Antibody Fv variants against acyl carrier protein

The starting design is an antibody Fv that sits against a largely helical face of its target, acyl carrier protein. The structures here are computed rather than measured, so every effect on binding should be read as a prediction.

Target sequence: MTTALEQVFADALGIDVGSISDQLAYNSIPQWDSVAHMGLIAQLEDCYGVLLDTDDIIDMSSVAKAREILAKYGVAL

Starting design: VH: QVQLQQSGPRLVRPSQTLSLTCAISGDSITGRLKIWSWIRQSPSRGLEWLGRTLYPGRWDNEYAVSVKSRITVNPDTSRNQFTLQLNSVTPEDTALYYCARTSKSLGHSAFDYWGQGTLVTVSS VL: QSALTQPASVSGSPGQSITISCTGTSSDVGGLNTATWYQQHPDKAPKVLLYYVTKRPSGVSSRFSGSKSGNTASLTISGLQAEDQADYHCSSYAHGLGWVFGGGTKLTVL

Folding the sequences together gives this model.
């Protein structure tokens, strides 16, 4: 089952889906810390059937970057 | 066959530094999406997460507020191990200390492998 | 002083079902799906029974089930057996605090 990107972020970070925007960034809110980031990556990989490399994990610093990076892996968003 | 093997002293005097080592086999401390933690257990406090190190995203460490001023967790990638240093110990730091891992296999929310535990007594 | 509240003890007879509660806050159990349950027998490290509120690792009996409502997670053990006598710990990740644990529940099988 495909989960909307915003819903994955909301679930992984424990925040309201309405607060998800492309500007939302790593460490811009306390809920998006390094441990939450690991969980977010795992949920994105499961949701979209991809395995992100280390540079892409580090570079995924915002919702906007997540869209860019997932597109590299063939994910249609 | 991931194994976490702990080592370190079992008796530490008050005001000294408690140091423990967790050696990893069957996995790598720099493995993707692994979080390496120290957890302790005492009758009065139960299980208590103390701190962690992780990869990737730099070796940013995070520590429990209760010990944040006294604790350091140090990775050693060349020896595939990580250490706990807890400064200025008191008898309240007497506990059974565990190292433990989280990984993708249990959703990064559960500690799937634990060291054997080291009972550390803080006493004069 | 544990961050999550569990009853100190529960008891049940073989074959019964029992439920252990774990109450946290909206910043941990309530706001995240990271509630985790561990079983710990004497002199052993804790062993995961459930993670992500309801999920069982491979090898864990379906007699163990989990749920949550609001800020409270629950572990239910059905068909209680003598070997279920152990300590049970809940945990959750908590933003800004790391992992937080309940005080533990001693289950006695009578």
């Amino acid at each position: 089952m495909t989960t909307a990107l915003e819903q994955v972020f909301a679930d992984a970070l424990g925040i309201d889906v309405g607060s998800i925007s492309d500007q939302l960034a790593y460490n811009s809110i306390p809920q998006w810390d390094s441990v939450a980031h690991m969980g977010l990556i795992a949920q994105l990989e499961d949701c979209y059937g991809v395995l992100l490399d280390t540079d892409d994990i580090i570079d995924m610093s915002s919702v906007a970057k997540a869209r860019e990076i997932l597109a590299k892996y063939g994910v249609a968003l | 066959q991931v194994q976490l093997q702990q080592s370190g002293p079992r008796l530490v005097r008050p005001s000294q530094t408690l140091s423990l080592t967790c050696a990893i086999s069957g996995d790598s401390i720099t493995g993707r999406l692994k979080i390496w933690s120290w957890i302790r257990q005492s009758p009065s406090r139960g299980l208590e997460w103390l701190g962690r190190t992780l990869y990737p995203g730099r070796w940013d460490n995070e520590y429990a507020v209760s010990v944040k001023s006294r604790i350091t967790v140090n990775p050693d990638t060349s020896r595939n191990q990580f250490t706990l240093q807890l400064n200025s110990v008191t008898p309240e730091d007497t506990a059974l200390y565990y190292c433990a891992r989280t990984s993708k296999s249990l959703g990064h929310s559960a500690f799937d492998y634990w060291g054997q535990g080291t009972l550390v007594t803080v006493s004069s | 002083q544990s961050a999550l509240t569990q009853p100190a003890s529960v008891s049940g007879s073989p074959g019964q079902s029992i439920t252990i509660s774990c109450t946290g806050t909206s910043s941990d159990v309530g706001g995240l799906n990271t509630a985790t349950w561990y079983q710990q027998h004497p002199d052993k490290a804790p062993k995961v029974l459930l993670y992500y509120v309801t999920k069982r690792p491979s090898g864990v009996s379906s007699r163990f089930s989990g749920s949550k409502s609001g800020n409270t997670a629950s572990l239910t053990i059905s068909g209680l057996q003598a070997e279920d006598q152990a300590d049970y710990h809940c945990s959750s990740y908590a933003h800004g605090l790391g992992w937080v644990f309940g005080g533990g529940t001693k289950l006695t099988v009578l």

Binder residues carry H: for the heavy chain or L: for the light chain, and target residues have no prefix. Numbering is sequential along each chain.

At the outset, H:I35, L:Y93 and L:W99 gather around V35, while H:L33 and H:H108 meet M38. Among the polar contacts, H:R32 and H:K104 form salt bridges with E45 and D46, respectively, H:R52 hydrogen-bonds to S34, and L:Y93 does so to D33. This design is the current lead until a candidate outranks it.

1. Problem: H:L54, in CDR-H2, only grazes S34. What does H:L54S do? Solution: Predicted affinity is about the same, and the leucine stays. Serine just brushes M38, so the edit seems to exchange one marginal contact for another.

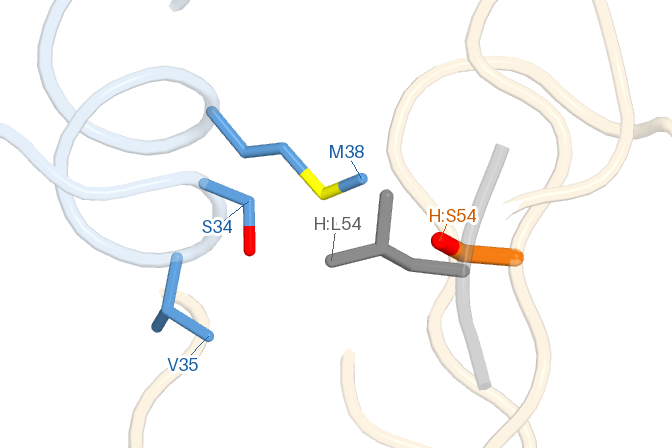
H:L54S is shown with the old side chain in gray, the new one in orange, and target residues S34, V35 and M38 in blue. Each close-up shows one of several predicted models, with close polar atoms joined by dashes; the description keeps to bonds found in a majority of the models.

2. Problem: H:I35, in CDR-H1, rests against V35. How does its isomer fare in H:I35L? Solution: The candidate ranks worse and is set aside. Its pose is too uncertain to assign contacts, so a preference for isoleucine's branching beside V35 is only a guess.

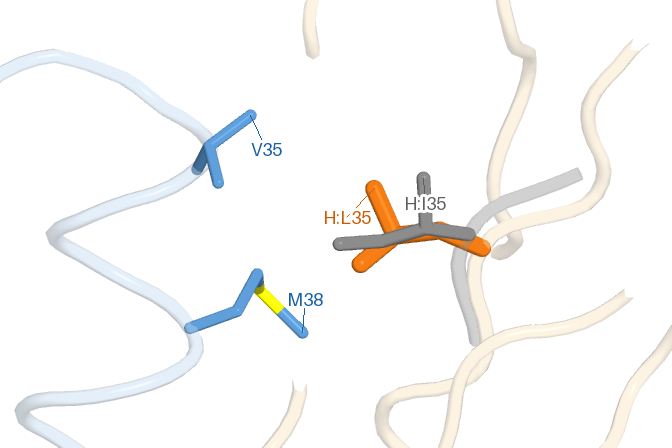
H:I35L is shown with target residues V35 and M38.

3. Problem: H:H108, in CDR-H3, lies against M38 and G39. What follows from H:H108P? Solution: The candidate is predicted to bind far more tightly and becomes the current lead. Proline sits on G39, and H:W59 gains contacts with Y26, H37 and M38. Glycine leaves the helix surface open to close approach, and a compact, rigid ring may fit there in a way that lets other loops settle.

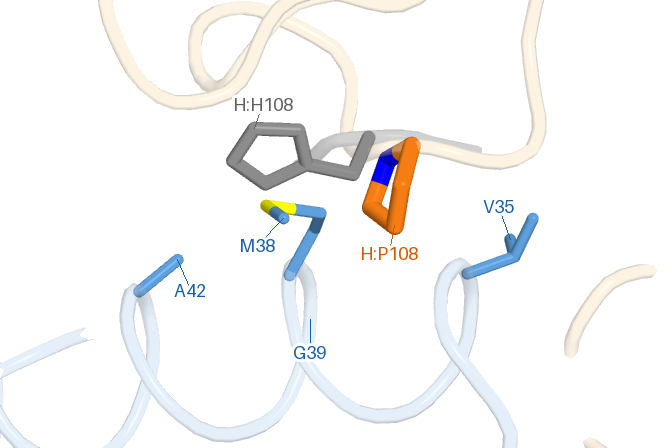
H:H108P appears with target residues V35, M38, G39 and A42.

4. Problem: H:L54 now lightly touches both S34 and M38. What is the effect of H:L54T? Solution: The edit is expected to hurt and is not kept. Threonine and H:P56 both pack against M38, but H:P56 loses its packing with T54 and I58, and H:R32 leaves L51. The gain at M38 may come at the expense of the surrounding fit.

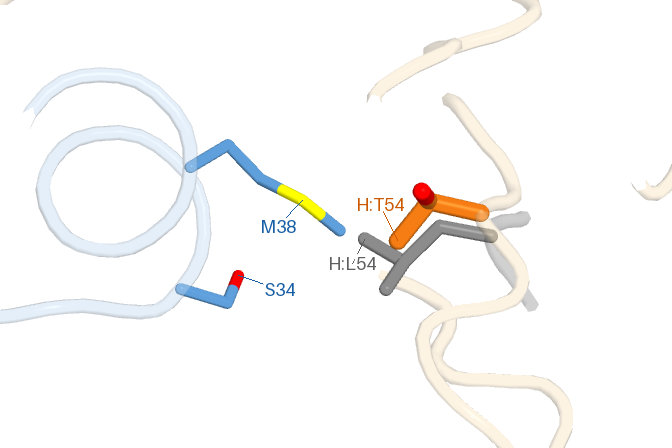
H:L54T is drawn beside target residues S34 and M38.

5. Problem: H:S109, in CDR-H3, makes no consistent contact with the target. How does H:S109Y rank? Solution: It ranks far better and is carried forward. Tyrosine packs against V35, H:I35 reaches M38, and H:D60 replaces H:R52 as the hydrogen-bond partner of S34. Covering the nonpolar valine with an aromatic ring probably helps outweigh a loss of H:P56 packing at T54 and I58.

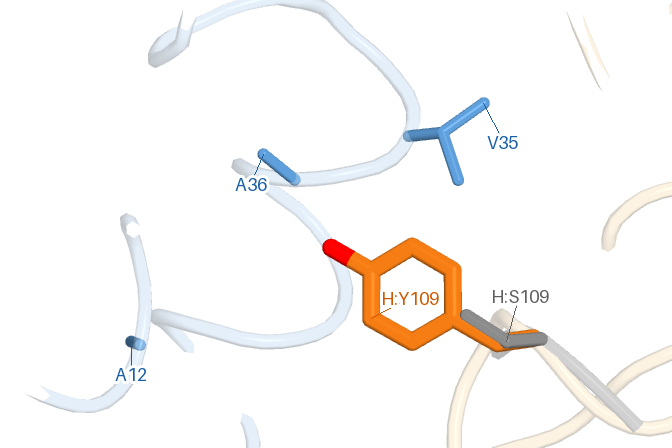
H:S109Y is shown with target residues A12, V35 and A36.

6. Problem: H:P56, in CDR-H2, now only skims M38, T54 and I58. What happens with H:P56G? Solution: Predicted binding hardly moves, so the current lead stands. Glycine retains a faint contact with I58, and the result suggests that the proline ring contributes little in this pose.

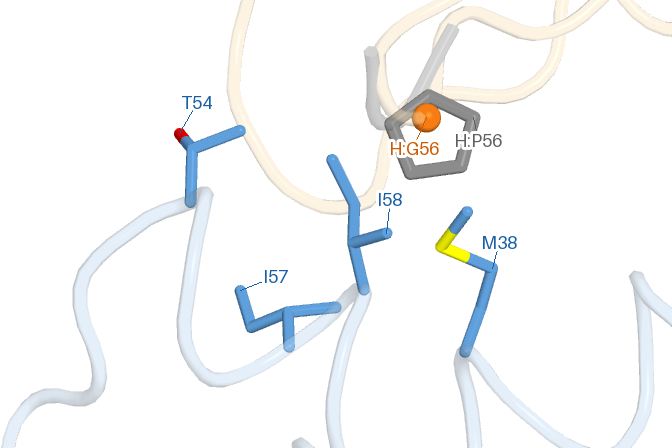
H:P56G appears with target residues M38, T54, I57 and I58.

7. Problem: H:R52, in CDR-H2, has only glancing contacts with S34 and V35. What does H:R52P do? Solution: The ranking is about level, and arginine remains. Proline finds no lasting partner and H:D60 loses its bond to S34, while H:P56 regains T54 and I58 and H:R58 forms a salt bridge with D55. These gains and losses may cancel.

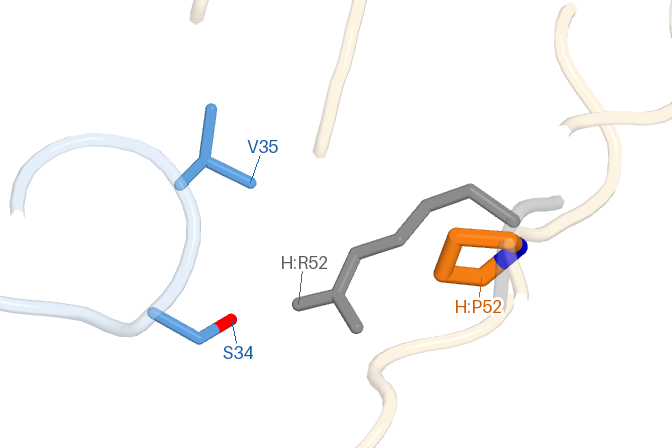
H:R52P is drawn with target residues S34 and V35.

8. Problem: H:P108 nestles against V35, M38 and G39. How does H:P108Y compare? Solution: Predicted affinity is much lower, so proline stays. Tyrosine contacts M38, G39 and A42 but not V35, while H:R52 bonds to S34 and H:P56 meets I58. With both histidine and tyrosine ranking well below proline, this site seems to favor a compact residue or a constrained backbone.

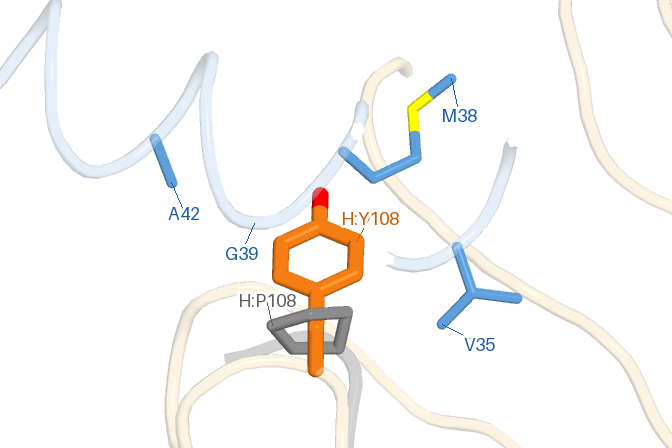
H:P108Y is shown with target residues V35, M38, G39 and A42.

9. Problem: In the current lead, H:L54 packs against S34. What comes of H:L54W? Solution: The candidate is predicted to bind much more weakly and is dropped. Tryptophan lies against M38 instead, and H:R52 recovers its bond to S34. The large ring may be awkward to accommodate, though the contacts alone do not explain so large a decline.

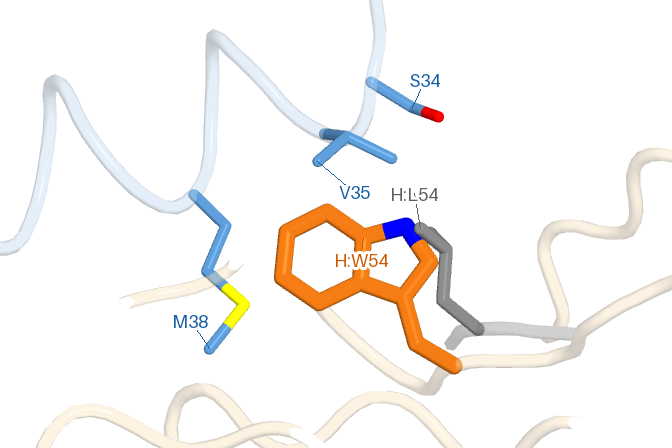
H:L54W appears beside target residues S34, V35 and M38.

10. Problem: H:L33, in CDR-H1, fits against M38, I41 and A42. What is expected of H:L33F? Solution: The edit is expected to hurt greatly, and leucine is retained. Phenylalanine keeps M38 and I41 but loses A42, and H:I35 parts from M38. Both side chains are hydrophobic, so shape is the likely issue: a flat ring may match this helix less well than a branched chain.

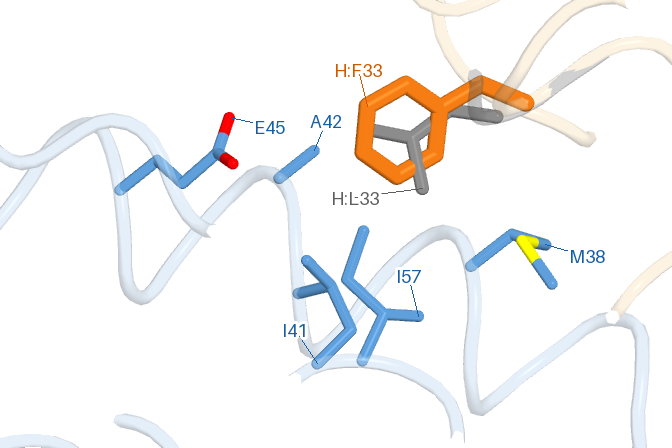
H:L33F is drawn with target residues M38, I41, A42, E45 and I57.

11. Problem: H:R32, in CDR-H1, forms a salt bridge with E45, leans on L51 and hydrogen-bonds to the L52 backbone. Where does H:R32K rank? Solution: It roughly ties with the current lead, which keeps its arginine. Lysine preserves both polar contacts and packs against I57 in place of L51. Either long, positive side chain appears able to serve this acidic spot.

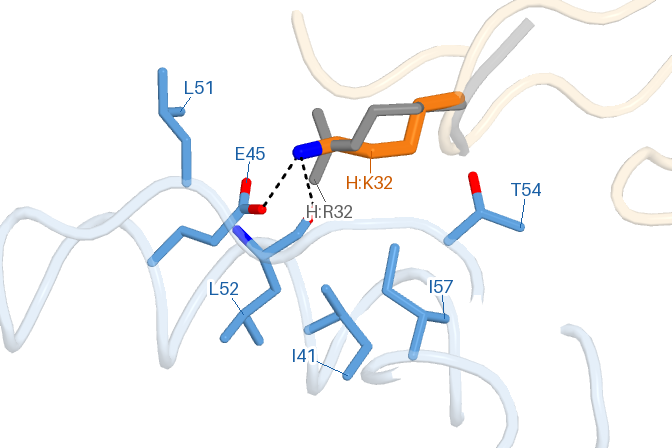
H:R32K is shown with target residues including E45, L51, L52 and I57.

12. Problem: H:P56 still makes only light contact with M38, T54 and I58. What does H:P56L do? Solution: The edit is predicted to boost binding and joins the current lead. Leucine packs against Y26, H37 and I58, while H:L54 adds M38 and H:R52 bonds to S34. Its longer nonpolar side chain probably fills space that neither proline nor glycine can reach.

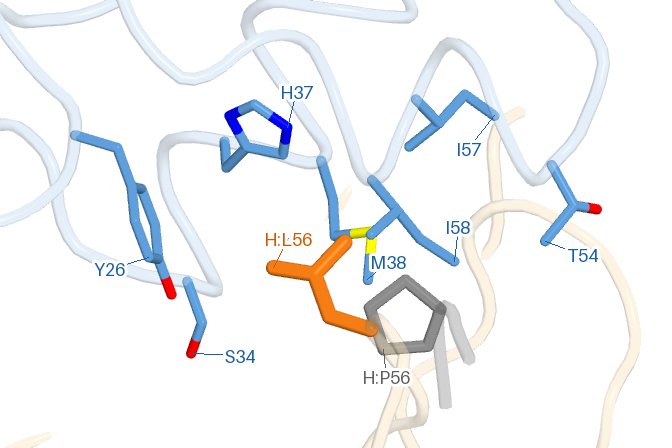
H:P56L appears with target residues including Y26, H37, M38, T54 and I58.

13. Problem: H:G57, in CDR-H2, just brushes I58. How does H:G57M fare? Solution: It ranks far worse and is not adopted. Methionine packs against T54 and I58, H:P108 gains V35, and L:H95 bonds to the P30 backbone. However, H:L56 loses Y26 and H37, and H:L54 loses S34, suggesting that the added side chain shifts the loop away from more valuable contacts.

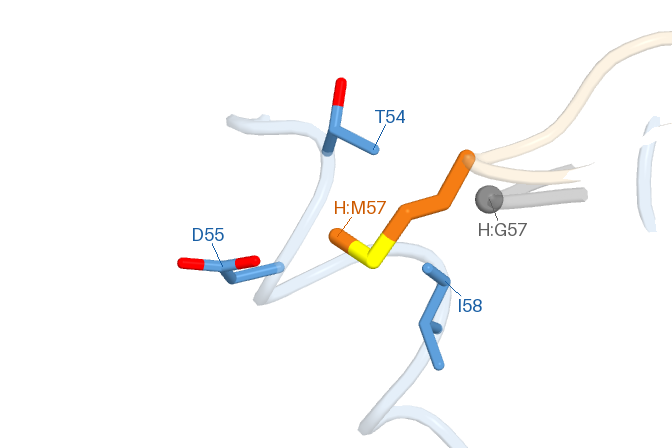
H:G57M is shown with target residues T54, D55 and I58, with the old binder overlaid on the new pose.

14. Problem: L:H95, in CDR-L3, rests on the target loop at P30 and Q31 and hydrogen-bonds to D33. What follows from L:H95Y? Solution: Predicted affinity is essentially unchanged, and histidine stays. Tyrosine packs against P30, Q31 and D33 and bonds to the backbones of L13 and Q31. These contacts may simply compensate for the lost bond to D33.

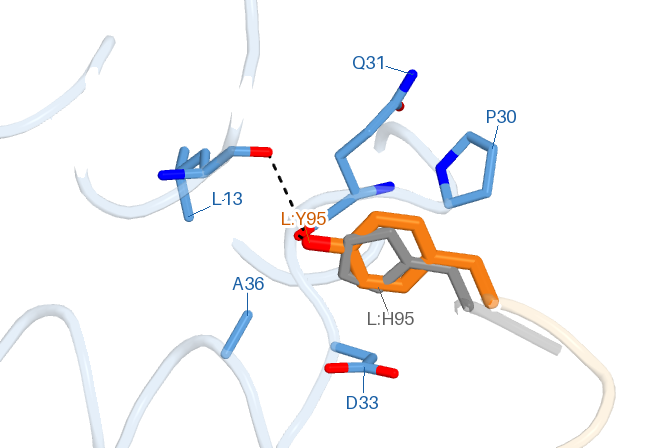
L:H95Y is drawn with target residues L13, P30, Q31, D33 and A36.

15. Problem: H:G57 remains in slight contact with I58. What is the effect of H:G57I? Solution: The edit is predicted to diminish binding, so glycine is kept. Isoleucine packs against I58 and H:L56 gains M38, but H:L56 again leaves Y26 and H37, and H:R32 loses L51. The loss shared with methionine suggests that glycine's small size or backbone freedom helps position H:L56.

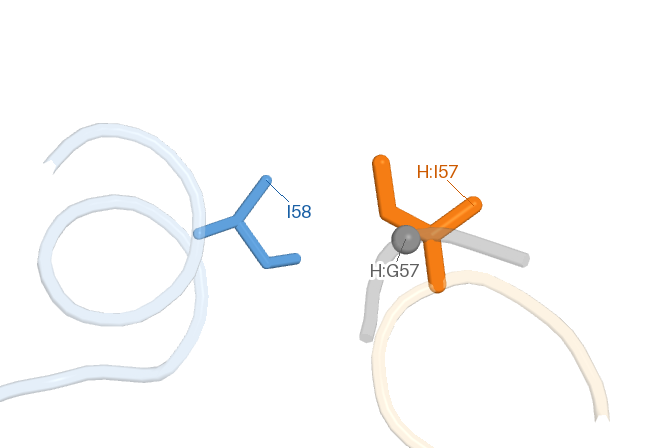
H:G57I appears beside target residue I58.

16. Problem: L:H95 contacts P30 and Q31 and bonds to D33. How does L:H95V compare? Solution: The edit is expected neither to help nor to hurt appreciably, and the current lead holds. Valine packs only against P30, while H:L56 picks up I57. Since histidine, tyrosine and valine rank alike, hydrogen bonding from this position seems dispensable.

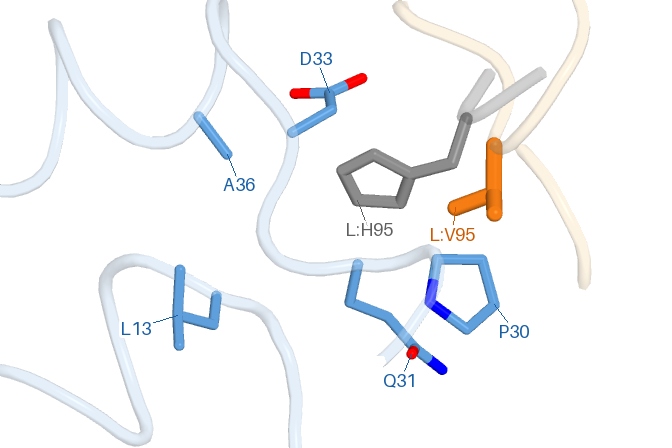
L:H95V is shown with target residues L13, P30, Q31, D33 and A36.

17. Problem: L:L32, in CDR-L1, grazes L13 and G14. What happens with L:L32S? Solution: The candidate is predicted to bind about as tightly, and leucine remains. Serine has no persistent target contact, and H:P108 trades M38 for V35. The position probably lies too near the rim for this edit to matter.

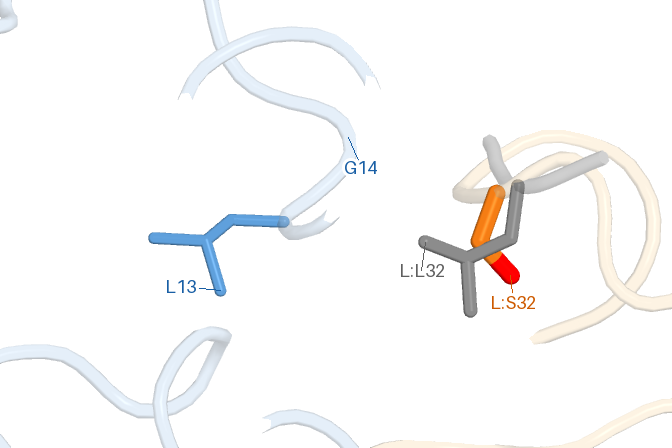
L:L32S is drawn with target residues L13 and G14.

18. Problem: H:L54 now packs against both S34 and M38. What does H:L54D do? Solution: Predicted affinity is lower, and the edit is left out. Aspartate keeps only M38, H:L56 exchanges Y26 and H37 for I57, H:P108 moves from M38 to V35, and H:R52 also meets V35. A charge beside nonpolar methionine may be costly, as may the shift of H:L56.

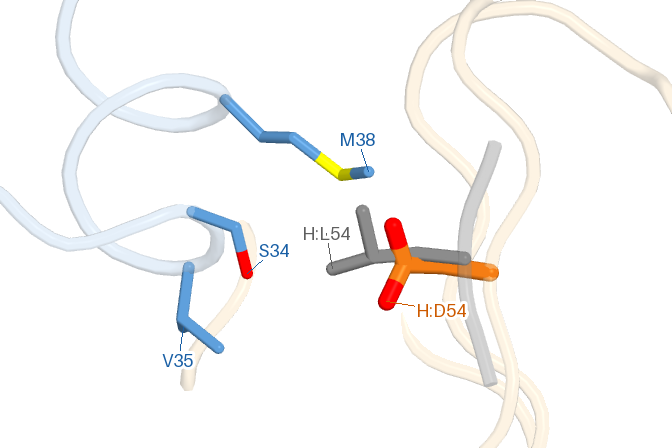
H:L54D appears with target residues S34, V35 and M38.

The best design overall carries H:H108P + H:S109Y + H:P56L. It ranks far better than the start, and its interface is modeled with confidence.

Final design: VH: QVQLQQSGPRLVRPSQTLSLTCAISGDSITGRLKIWSWIRQSPSRGLEWLGRTLYLGRWDNEYAVSVKSRITVNPDTSRNQFTLQLNSVTPEDTALYYCARTSKSLGPYAFDYWGQGTLVTVSS VL: QSALTQPASVSGSPGQSITISCTGTSSDVGGLNTATWYQQHPDKAPKVLLYYVTKRPSGVSSRFSGSKSGNTASLTISGLQAEDQADYHCSSYAHGLGWVFGGGTKLTVL

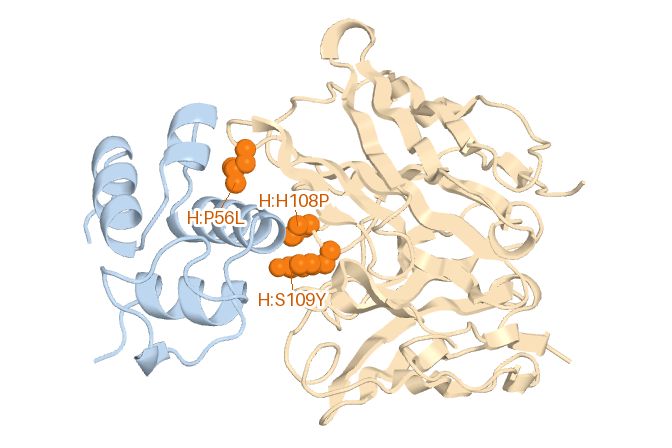
The whole final complex is shown with the target in pale blue, the binder in pale orange, and the side chains that differ from the start as orange spheres.

What does this target want from a binder? The predictions favor closely fitted nonpolar cover along the helix from V35 to A42. That means compact proline at H:108 over M38 and G39, leucine at H:33 against M38, I41 and A42, and tyrosine at H:109 joining H:I35, L:Y93 and L:W99 around V35. Nearby, they favor leucine at H:56 to reach Y26, H37 and I58, with glycine next to it at H:57.

Around this core, the favored design presents positive side chains at H:32 and H:104 to the acidic patch of E45 and D46, with arginine or lysine serving at H:32. It also offers hydrogen bonds to D33 and S34. Positions H:52, L:32 and L:95 tolerate the edits tried, without predicted gain.

The predictions argue against phenylalanine at H:33, histidine or tyrosine at H:108, bulky residues at H:57 and, with less structural support, leucine at H:35. At H:54 they favor leucine over threonine, tryptophan or aspartate, although serine is neutral in the starting design. A new contact is best judged together with what its neighbors lose in making room for it.